# Mutational analysis of a minibinder against DinB

The target was the bacterial damage-inducible protein DinB: MLSKDYRYFILEFPLKGENMKTIFHAFAKYNQSVNLSILELTEPLSEEQIMMKTKAFFPSIFETMFHNLLSDLFWLTRFKGVFPESKALAGSEVISLDLRGLKKEYEPEYKKLFQHRRQADETISQLIGEIDENQLNSAVKYKNFKGDEVEGLLWKILLQWFNHQTHHRGQISVLLDMIDVKNDYSSMMNRI

The starting design was a 63-residue minibinder: MAKVSKETYRKVKEYVKEYMEEEDPKEAVQLIIEKLKEEGLTEIDEDELEEFVLNAMDKYIMI

Predicted structure:
Amino acid sequence: MLSKDYRYFILEFPLKGENMKTIFHAFAKYNQSVNLSILELTEPLSEEQIMMKTKAFFPSIFETMFHNLLSDLFWLTRFKGVFPESKALAGSEVISLDLRGLKKEYEPEYKKLFQHRRQADETISQLIGEIDENQLNSAVKYKNFKGDEVEGLLWKILLQWFNHQTHHRGQISVLLDMIDVKNDYSSMMNRI
Amino acid sequence: MAKVSKETYRKVKEYVKEYMEEEDPKEAVQLIIEKLKEEGLTEIDEDELEEFVLNAMDKYIMI
């Protein structure tokens, strides 16, 4: 007689702590860890290397790193309205940056980009640590550039946000290859 | 939502990248539309073009 209740012992181990909060904590940890590795690879590079242009839409290491940071700062600003009680956002220096003309601020001193990257990742990690499971399963509202309120599930927004980071880190890997800088940061398992 | 040519789509992305970093979003929309008109890249009416540009600006954060 085949039993419908047959189960494997391995699958009966408790899976407590494997909720969405645990998954996004892992994403935040990976994000910060890889960005630190990229900073270690880019800190010793010359300005010529950082600014070398290709035919890509974001044509240099600088441009790609800047876009990734700018995107994060736009999202953190939106999250300030979503999480008005957030200690992570209230304590963050990067959330106060004037985004208008920020790229021109970095051009004469591009290592400020690296400093702000570190600060943004700390803010992101702290913010993710403040979000609970009920919030992840809730809809949030924010304004698009038309001024319209849009609504989305928080976990979907966060998933897309971390995926966007990984997308551009893949582009940075190729750009580093083009200047003969060895890089190997695709693996998550050793970083989470 | 109106379809645009491949050339217009690429130009909108380039101008969004350029103006989002430097301008107030509302002003950026107007400047982008002016540039597209100057280049003759106006396959759709101005209201539809504005909507297309605004949607591209929202997507910029994600590209």
């Amino acid at each position: 007689m085949l039993s419908k209740d047959y189960r494997y012992f391995i699958l009966e181990f408790p899976l407590k702590g494997e909720n969405m909060k645990t998954i996004f904590h892992a994403f935040a940890k990976y994000n910060q860890s890889v960005n630190l590795s990229i900073l270690e690879l880019t800190e010793p590079l010359s300005e010529e290397q950082i600014m070398m242009k290709t035919k890509a839409f974001f044509p240099s290491i600088f441009e790609t790193m800047f876009h990734n940071l700018l995107s994060d700062l736009f999202w953190l600003t939106r999250f300030k309205g979503v999480f008005p009680e957030s200690k992570a956002l209230a304590g963050s220096e990067v959330i106060s940056l004037d985004l208008r003309g920020l790229k021109k601020e970095y051009e004469p001193e591009y290592k400020k980009l690296f400093q702000h990257r570190r600060q943004a990742d700390e803010t992101i990690s702290q913010l993710i640590g403040e979000i609970d499971e009920n919030q992840l399963n809730s809809a949030v509202k924010y304004k698009n550039f038309k001024g319209d309120e849009v609504e989305g599930l928080l976990w979907k927004i966060l998933l897309q946000w971390f995926n966007h980071q990984t997308h551009h880190r893949g582009q940075i890997s190729v750009l580093l290859d083009m200047i003969d800088v060895k890089n190997d940061y695709s693996s998550m398992m050793n970083r989470i | 939502m109106a379809k645009v040519s491949k050339e217009t789509y690429r130009k909108v992305k380039e101008y969004v990248k350029e103006y989002m970093e430097e301008e107030d979003p509302k002003e950026a929309v107007q400047l982008i539309i002016e540039k597209l008109k100057e280049e003759g890249l106006t396959e759709i009416d101005e209201d539809e073009l504005e909507e297309f540009v605004l949607n591209a600006m929202d997507k910029y954060i994600m590209i």

The target site combined a helical surface, including H67, L70, S71, F74, W75, H164 and H168, with loops bearing F57 and F58, L99 to G101, and F145 and K146. The starting binder approached it mainly through helices 1 and 3, the loop after helix 1 and its C-terminus. All structures and outcomes described here were computed, and none was measured in a laboratory.

## E14->Y + L54->Y

E14->Y + L54->Y probably improved binding. In binder helix 3, L54 had rested against target K146 alone, whereas tyrosine also reached F145, suggesting that a larger, aromatic side chain suited this loop. In helix 1, Y14 only grazed target F57, against which the glutamate had packed, and binder M57 lost its contact with F145. Position 54 was the more plausible source of the gain, although it was not tested alone. This mutant became the running best.

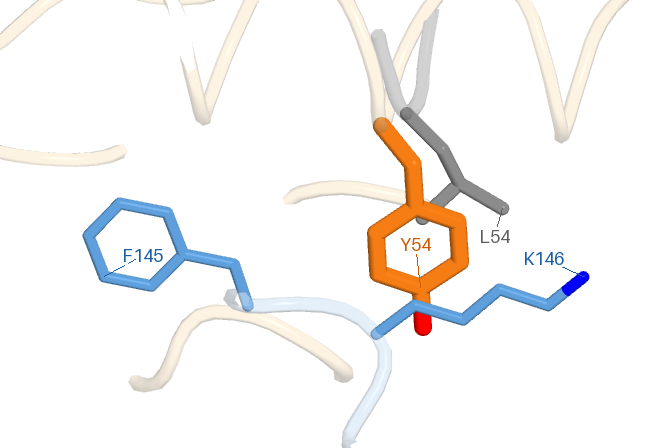
L54->Y beside target F145 and K146, with the old side chain in gray, the new one in orange and target residues in blue. Each close-up shows one of several predicted models, with close polar atoms joined by dashes; the text goes by what most predictions agree on, which may be fewer bonds.

## E21->A + Y54->L + D58->I + I61->E

The predicted verdict on E21->A + Y54->L + D58->I + I61->E was greatly reduced binding. No reliable pose emerged, so any explanation rested on the former contacts. Binder E21 had formed a salt bridge with target K103, and Y54 had lain against F145 and K146. Binder D58 had paired with target R78 and hydrogen-bonded to the F145 backbone, neither of which an isoleucine side chain can do. I61->E placed a charge where the binder had met target F74, W75 and F145, a potentially costly burial. The running best was retained.

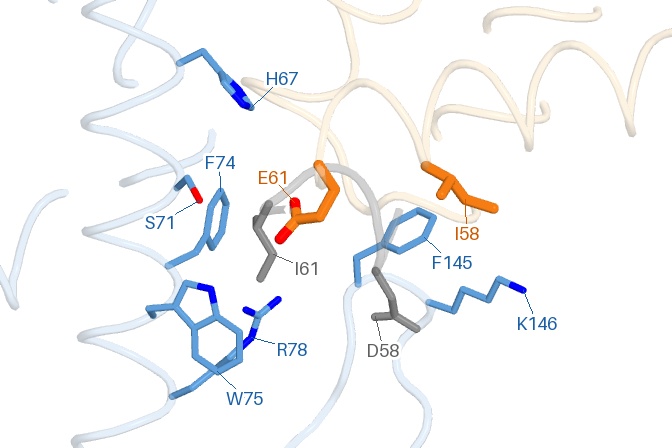
I61->E and D58->I, shown with target S71, F74, W75, R78 and F145.

## K13->N + Y60->L

The K13->N + Y60->L mutant was predicted to bind about as well as the running best. Asparagine in helix 1 preserved the contact with target F57. In helix 3, Y60 had packed against target F58 and H67 and hydrogen-bonded to the latter; leucine lost that bond but packed against F57 and H67. Nonpolar bulk thus appeared sufficient at position 60. Neither mutation was carried forward.

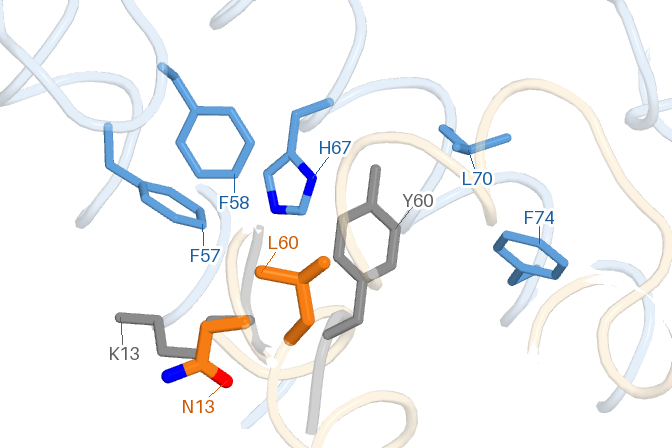
Y60->L and K13->N near target F57, F58 and H67.

## K17->T + I63->V

When K17->T + I63->V was modeled, the complex was destabilized. Binder K17, in helix 1, had lain across target F57 and F58 and donated a hydrogen bond to the F57 backbone. Threonine, apparently too short, lost the bond and scarcely reached either ring. At the C-terminus, V63 lacked the backbone hydrogen bond that I63 had made to target H168, while nearby binder residues lost contacts with W75 and Q160. Either mutation could have been responsible, and both were discarded.

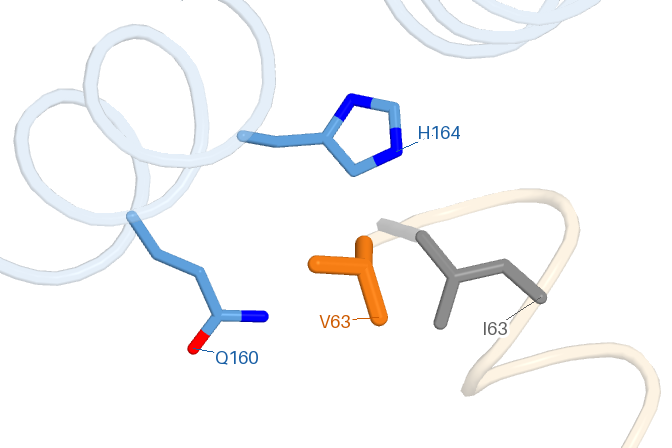
I63->V near target Q160 and H164, with the old binder laid onto the new pose.

## E21->F + D24->E

There was reason to expect that E21->F + D24->E strengthened binding. Both positions lay in the binder loop after helix 1. E21 had paired with target K103 but also sat near the like-charged target E63. Phenylalanine removed both interactions, packed against L70, L99 and F145, and formed a main-chain hydrogen bond with G101. Binder D24 had hardly reached target R100, whereas the longer glutamate made a salt bridge with it. These gains seemed to outweigh the losses, which included the bridge from binder D58 to target R78. The mutant became the running best.

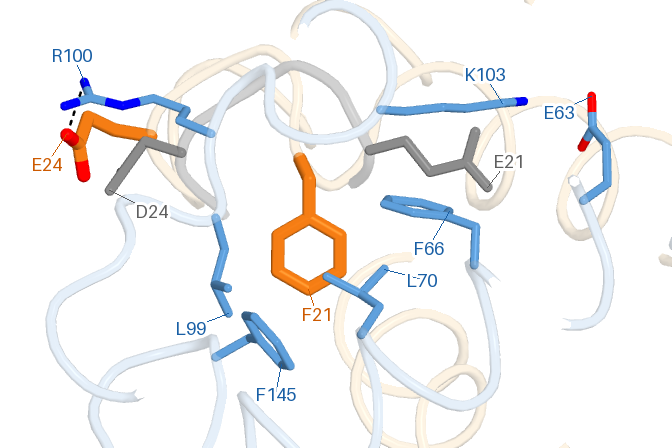
E21->F and D24->E among target E63, L70, L99, R100, K103 and F145.

## E23->D + Y60->D + I63->N

E23->D + Y60->D + I63->N was predicted to be unfavorable for binding. Binder position 23 remained marginal to target R100, and N63 kept the backbone bond to H168. The clearest change was at position 60, where a small, charged aspartate gave up the tyrosine's packing against target F58 and H67, probably leaving that surface poorly covered. Binder K17 also lost its bond to the F57 backbone. The running best was unchanged.

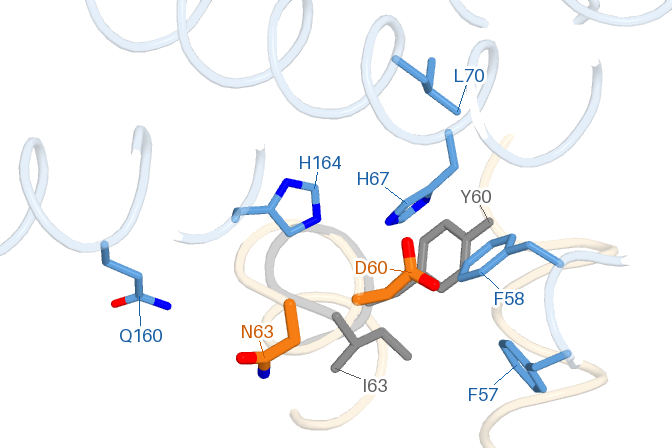
I63->N and Y60->D, shown with target F57, F58, H67 and H164.

## E23->A + I63->T

E23->A + I63->T probably made little difference to binding. Alanine, like the glutamate before it, only brushed target R100. Threonine preserved the bond to target H168, which involved the binder's main chain and so required no particular side-chain group. Binder Y54 and I61 lost contact with F145 without an evident penalty. The mutations were not retained.

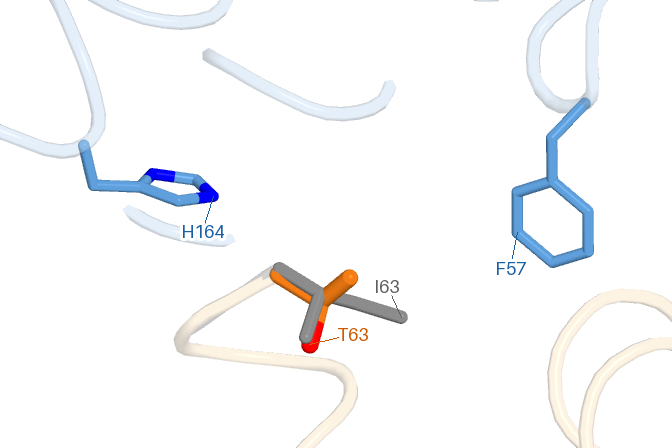
I63->T beside target F57 and H164.

## Y14->E + F21->T + L31->I + I63->M

For Y14->E + F21->T + L31->I + I63->M, the computed verdict was improved binding. Restoring binder E14 recovered its packing against target F57. T21 relinquished L99 and F145 but kept L70 and the main-chain bond to G101, suggesting that loop placement mattered more than an aromatic ring. The flexible M63 reached F57, and its backbone now bonded to target H67 and H164 as well as H168. Position 31, in helix 2, made no lasting target contact before or after. No single mutation could be credited, and all four entered the running best.

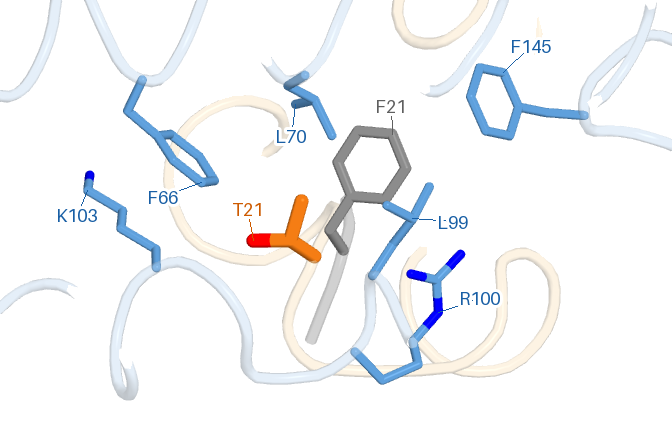
F21->T, shown with target F66, L70, L99 and F145.

## E14->T + K17->I

The E14->T + K17->I mutant was expected to bind less well than the running best. T14 largely withdrew from target F57. I17 still packed against F57 and F58, but its hydrocarbon side chain could not bond to the F57 backbone, and binder Y60 lost contact with both rings. New contacts from binder T21 and M62 apparently did not compensate for this loosened hold on the target loop. The mutant was set aside.

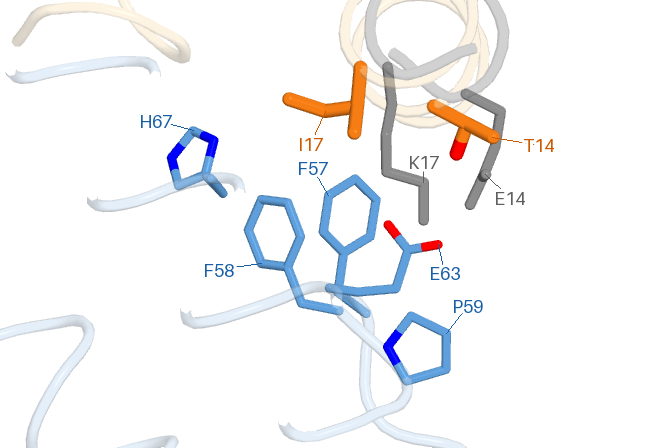
K17->I and E14->T beside target F57, F58 and P59.

## K17->R + F52->H

In the model, K17->R + F52->H left the stability of the complex essentially unaffected. Arginine lost contact with target F58 but preserved both the packing and the backbone hydrogen bond at F57, consistent with a preference for a long hydrogen-bond donor at binder position 17. Neither residue at position 52, in helix 3, engaged the target consistently. The running best was kept.

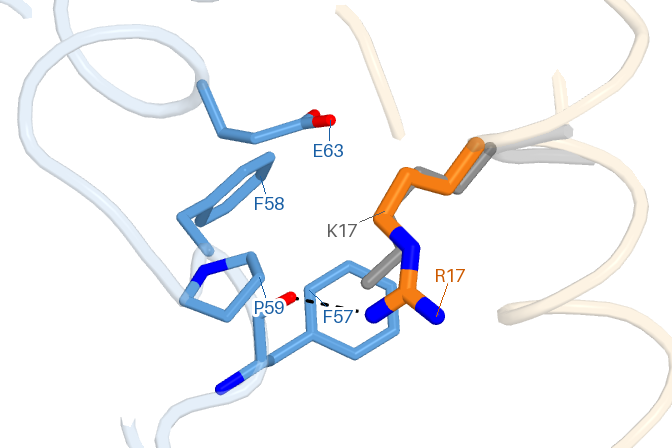
K17->R next to target F57, F58, P59 and E63.

## M20->I + A28->V + D45->S

There were grounds to predict that M20->I + A28->V + D45->S made binding stronger. In helix 1, I20 packed against target F145 as methionine had done, while positions 28, in helix 2, and 45, in a loop, had no persistent target contacts. The only new contact was between binder T21 and target F66. The contacts therefore explained little, although an effect on the binder's own fold was possible. This mutant became the running best.

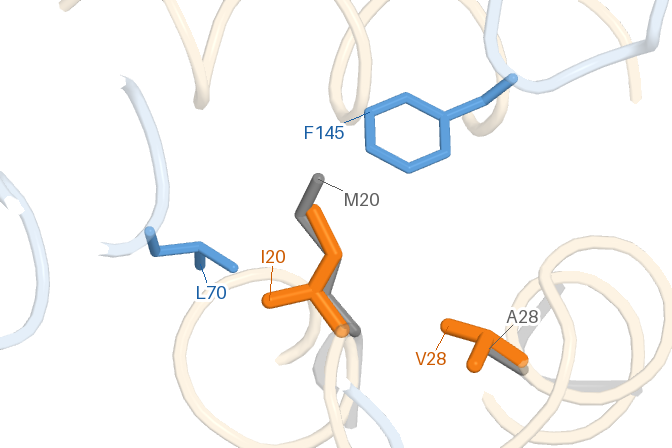
M20->I and A28->V, shown with target L70 and F145.

## E24->I + I61->S

E24->I + I61->S was computed to be roughly neutral for binding. Binder I24 still lay against target R100 but could not form the salt bridge. S61 gave up the isoleucine's packing on target L70, F74 and F145, instead touching W75 and making hydrogen bonds with the S71 backbone and with H164. Binder I20 and Y60 picked up F74 and L70, respectively, which may have offset the lost bulk. Neither mutation was adopted.

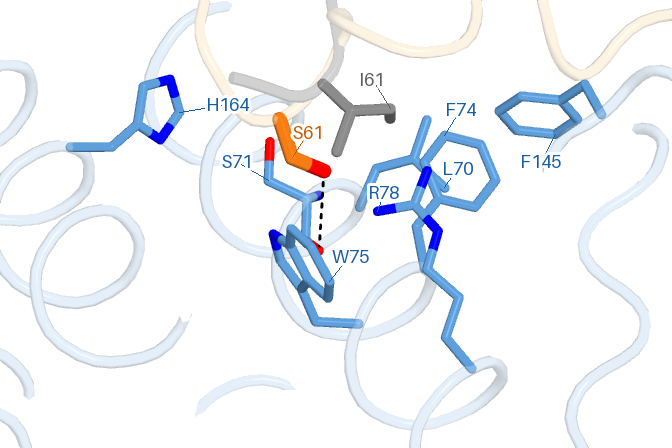
I61->S among target L70, S71, F74, W75, F145 and H164.

## K17->V + D58->Y

K17->V + D58->Y probably impaired binding severely, and the binder could no longer be placed with confidence. The mutations removed the side chains that had hydrogen-bonded to two target loops, binder K17 to the F57 backbone and binder D58 to the F145 backbone. Tyrosine may also have been too large for the space beside target N144. Their effects could not be separated, and the running best stood.

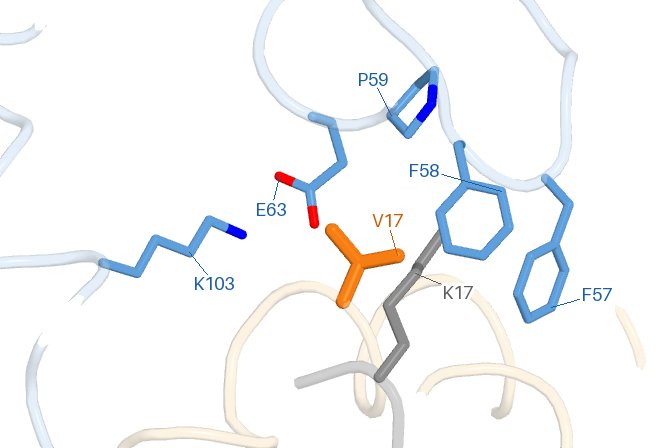
K17->V near target F57, F58 and P59.

## I20->E + E23->Q + E24->K + M63->F

The modeled verdict on I20->E + E23->Q + E24->K + M63->F was sharply reduced binding. Binder E20 still touched target F145, but placed a carboxylate against a nonpolar ring. K24 replaced the salt bridge to target R100 with a like charge and barely made contact, while Q23 remained peripheral. F63 packed against target F57 and F58, yet its backbone kept only the bond to H168. The unsuitable charges and the loosened terminus may all have contributed, and the mutant was rejected.

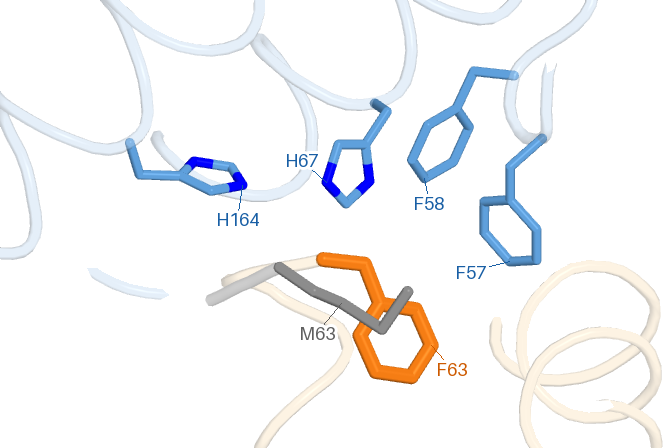
M63->F, shown with target F57, F58, H67 and H164.

## E23->N + Y60->N

The E23->N + Y60->N mutant was predicted to bind more weakly. Binder position 23 again scarcely touched target R100. N60 made a backbone hydrogen bond to target H67 but lost the tyrosine's packing against F57, F58 and H67. Binder M63 also left F57, and T21 lost its bond to G101. As with aspartate, a small polar residue seemed a poor cover for this aromatic patch. The mutations were not kept.

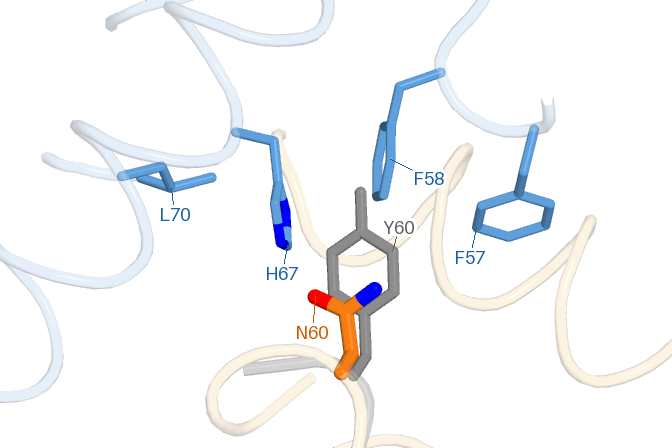
Y60->N beside target F57, F58, H67 and L70.

## The resulting design and the preferences of the site

The best design overall was the mutant obtained with M20->I + A28->V + D45->S: MAKVSKETYRKVKEYVKEYITEEEPKEVVQIIIEKLKEEGLTEISEDELEEFVYNAMDKYIMM

It also carried E21->T, D24->E, L31->I, L54->Y and I63->M relative to the start. Its interface was modeled with confidence, and its predicted binding was far better than that of the starting design.

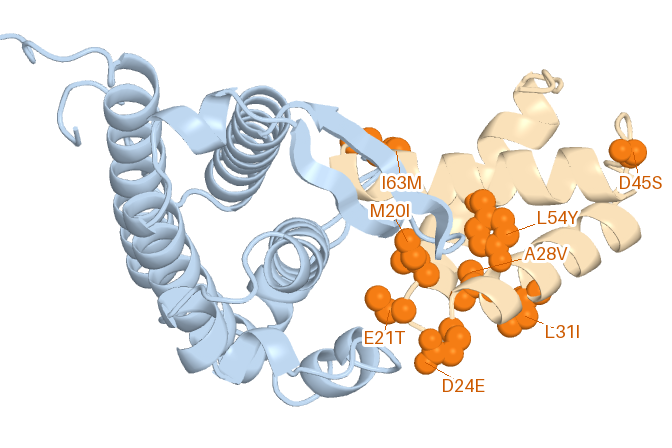
The whole final complex, with the target in pale blue, the binder in pale orange and side chains differing from the start as orange spheres.

Because mutations were always combined, the preferences at individual positions remained inferences. Around target F57 and F58, the predictions favored a long hydrogen-bond donor, lysine or arginine, at binder position 17 and a bulky tyrosine or leucine at 60. At the target F145 loop, they favored a nonpolar residue at binder position 20, tyrosine at 54 and aspartate at 58. Position 61 accepted isoleucine or serine. Methionine at 63 accompanied the fullest backbone bonding to target H67, H164 and H168. In the binder loop, threonine or phenylalanine at 21 supported the main-chain bond to target G101, and glutamate at 24 complemented R100, although that salt bridge appeared dispensable.

The predictions disfavored mutants with β-branched residues at binder position 17, small polar residues at 60, bulky replacements for D58, negative charge at 20 or 61, or positive charge facing target R100.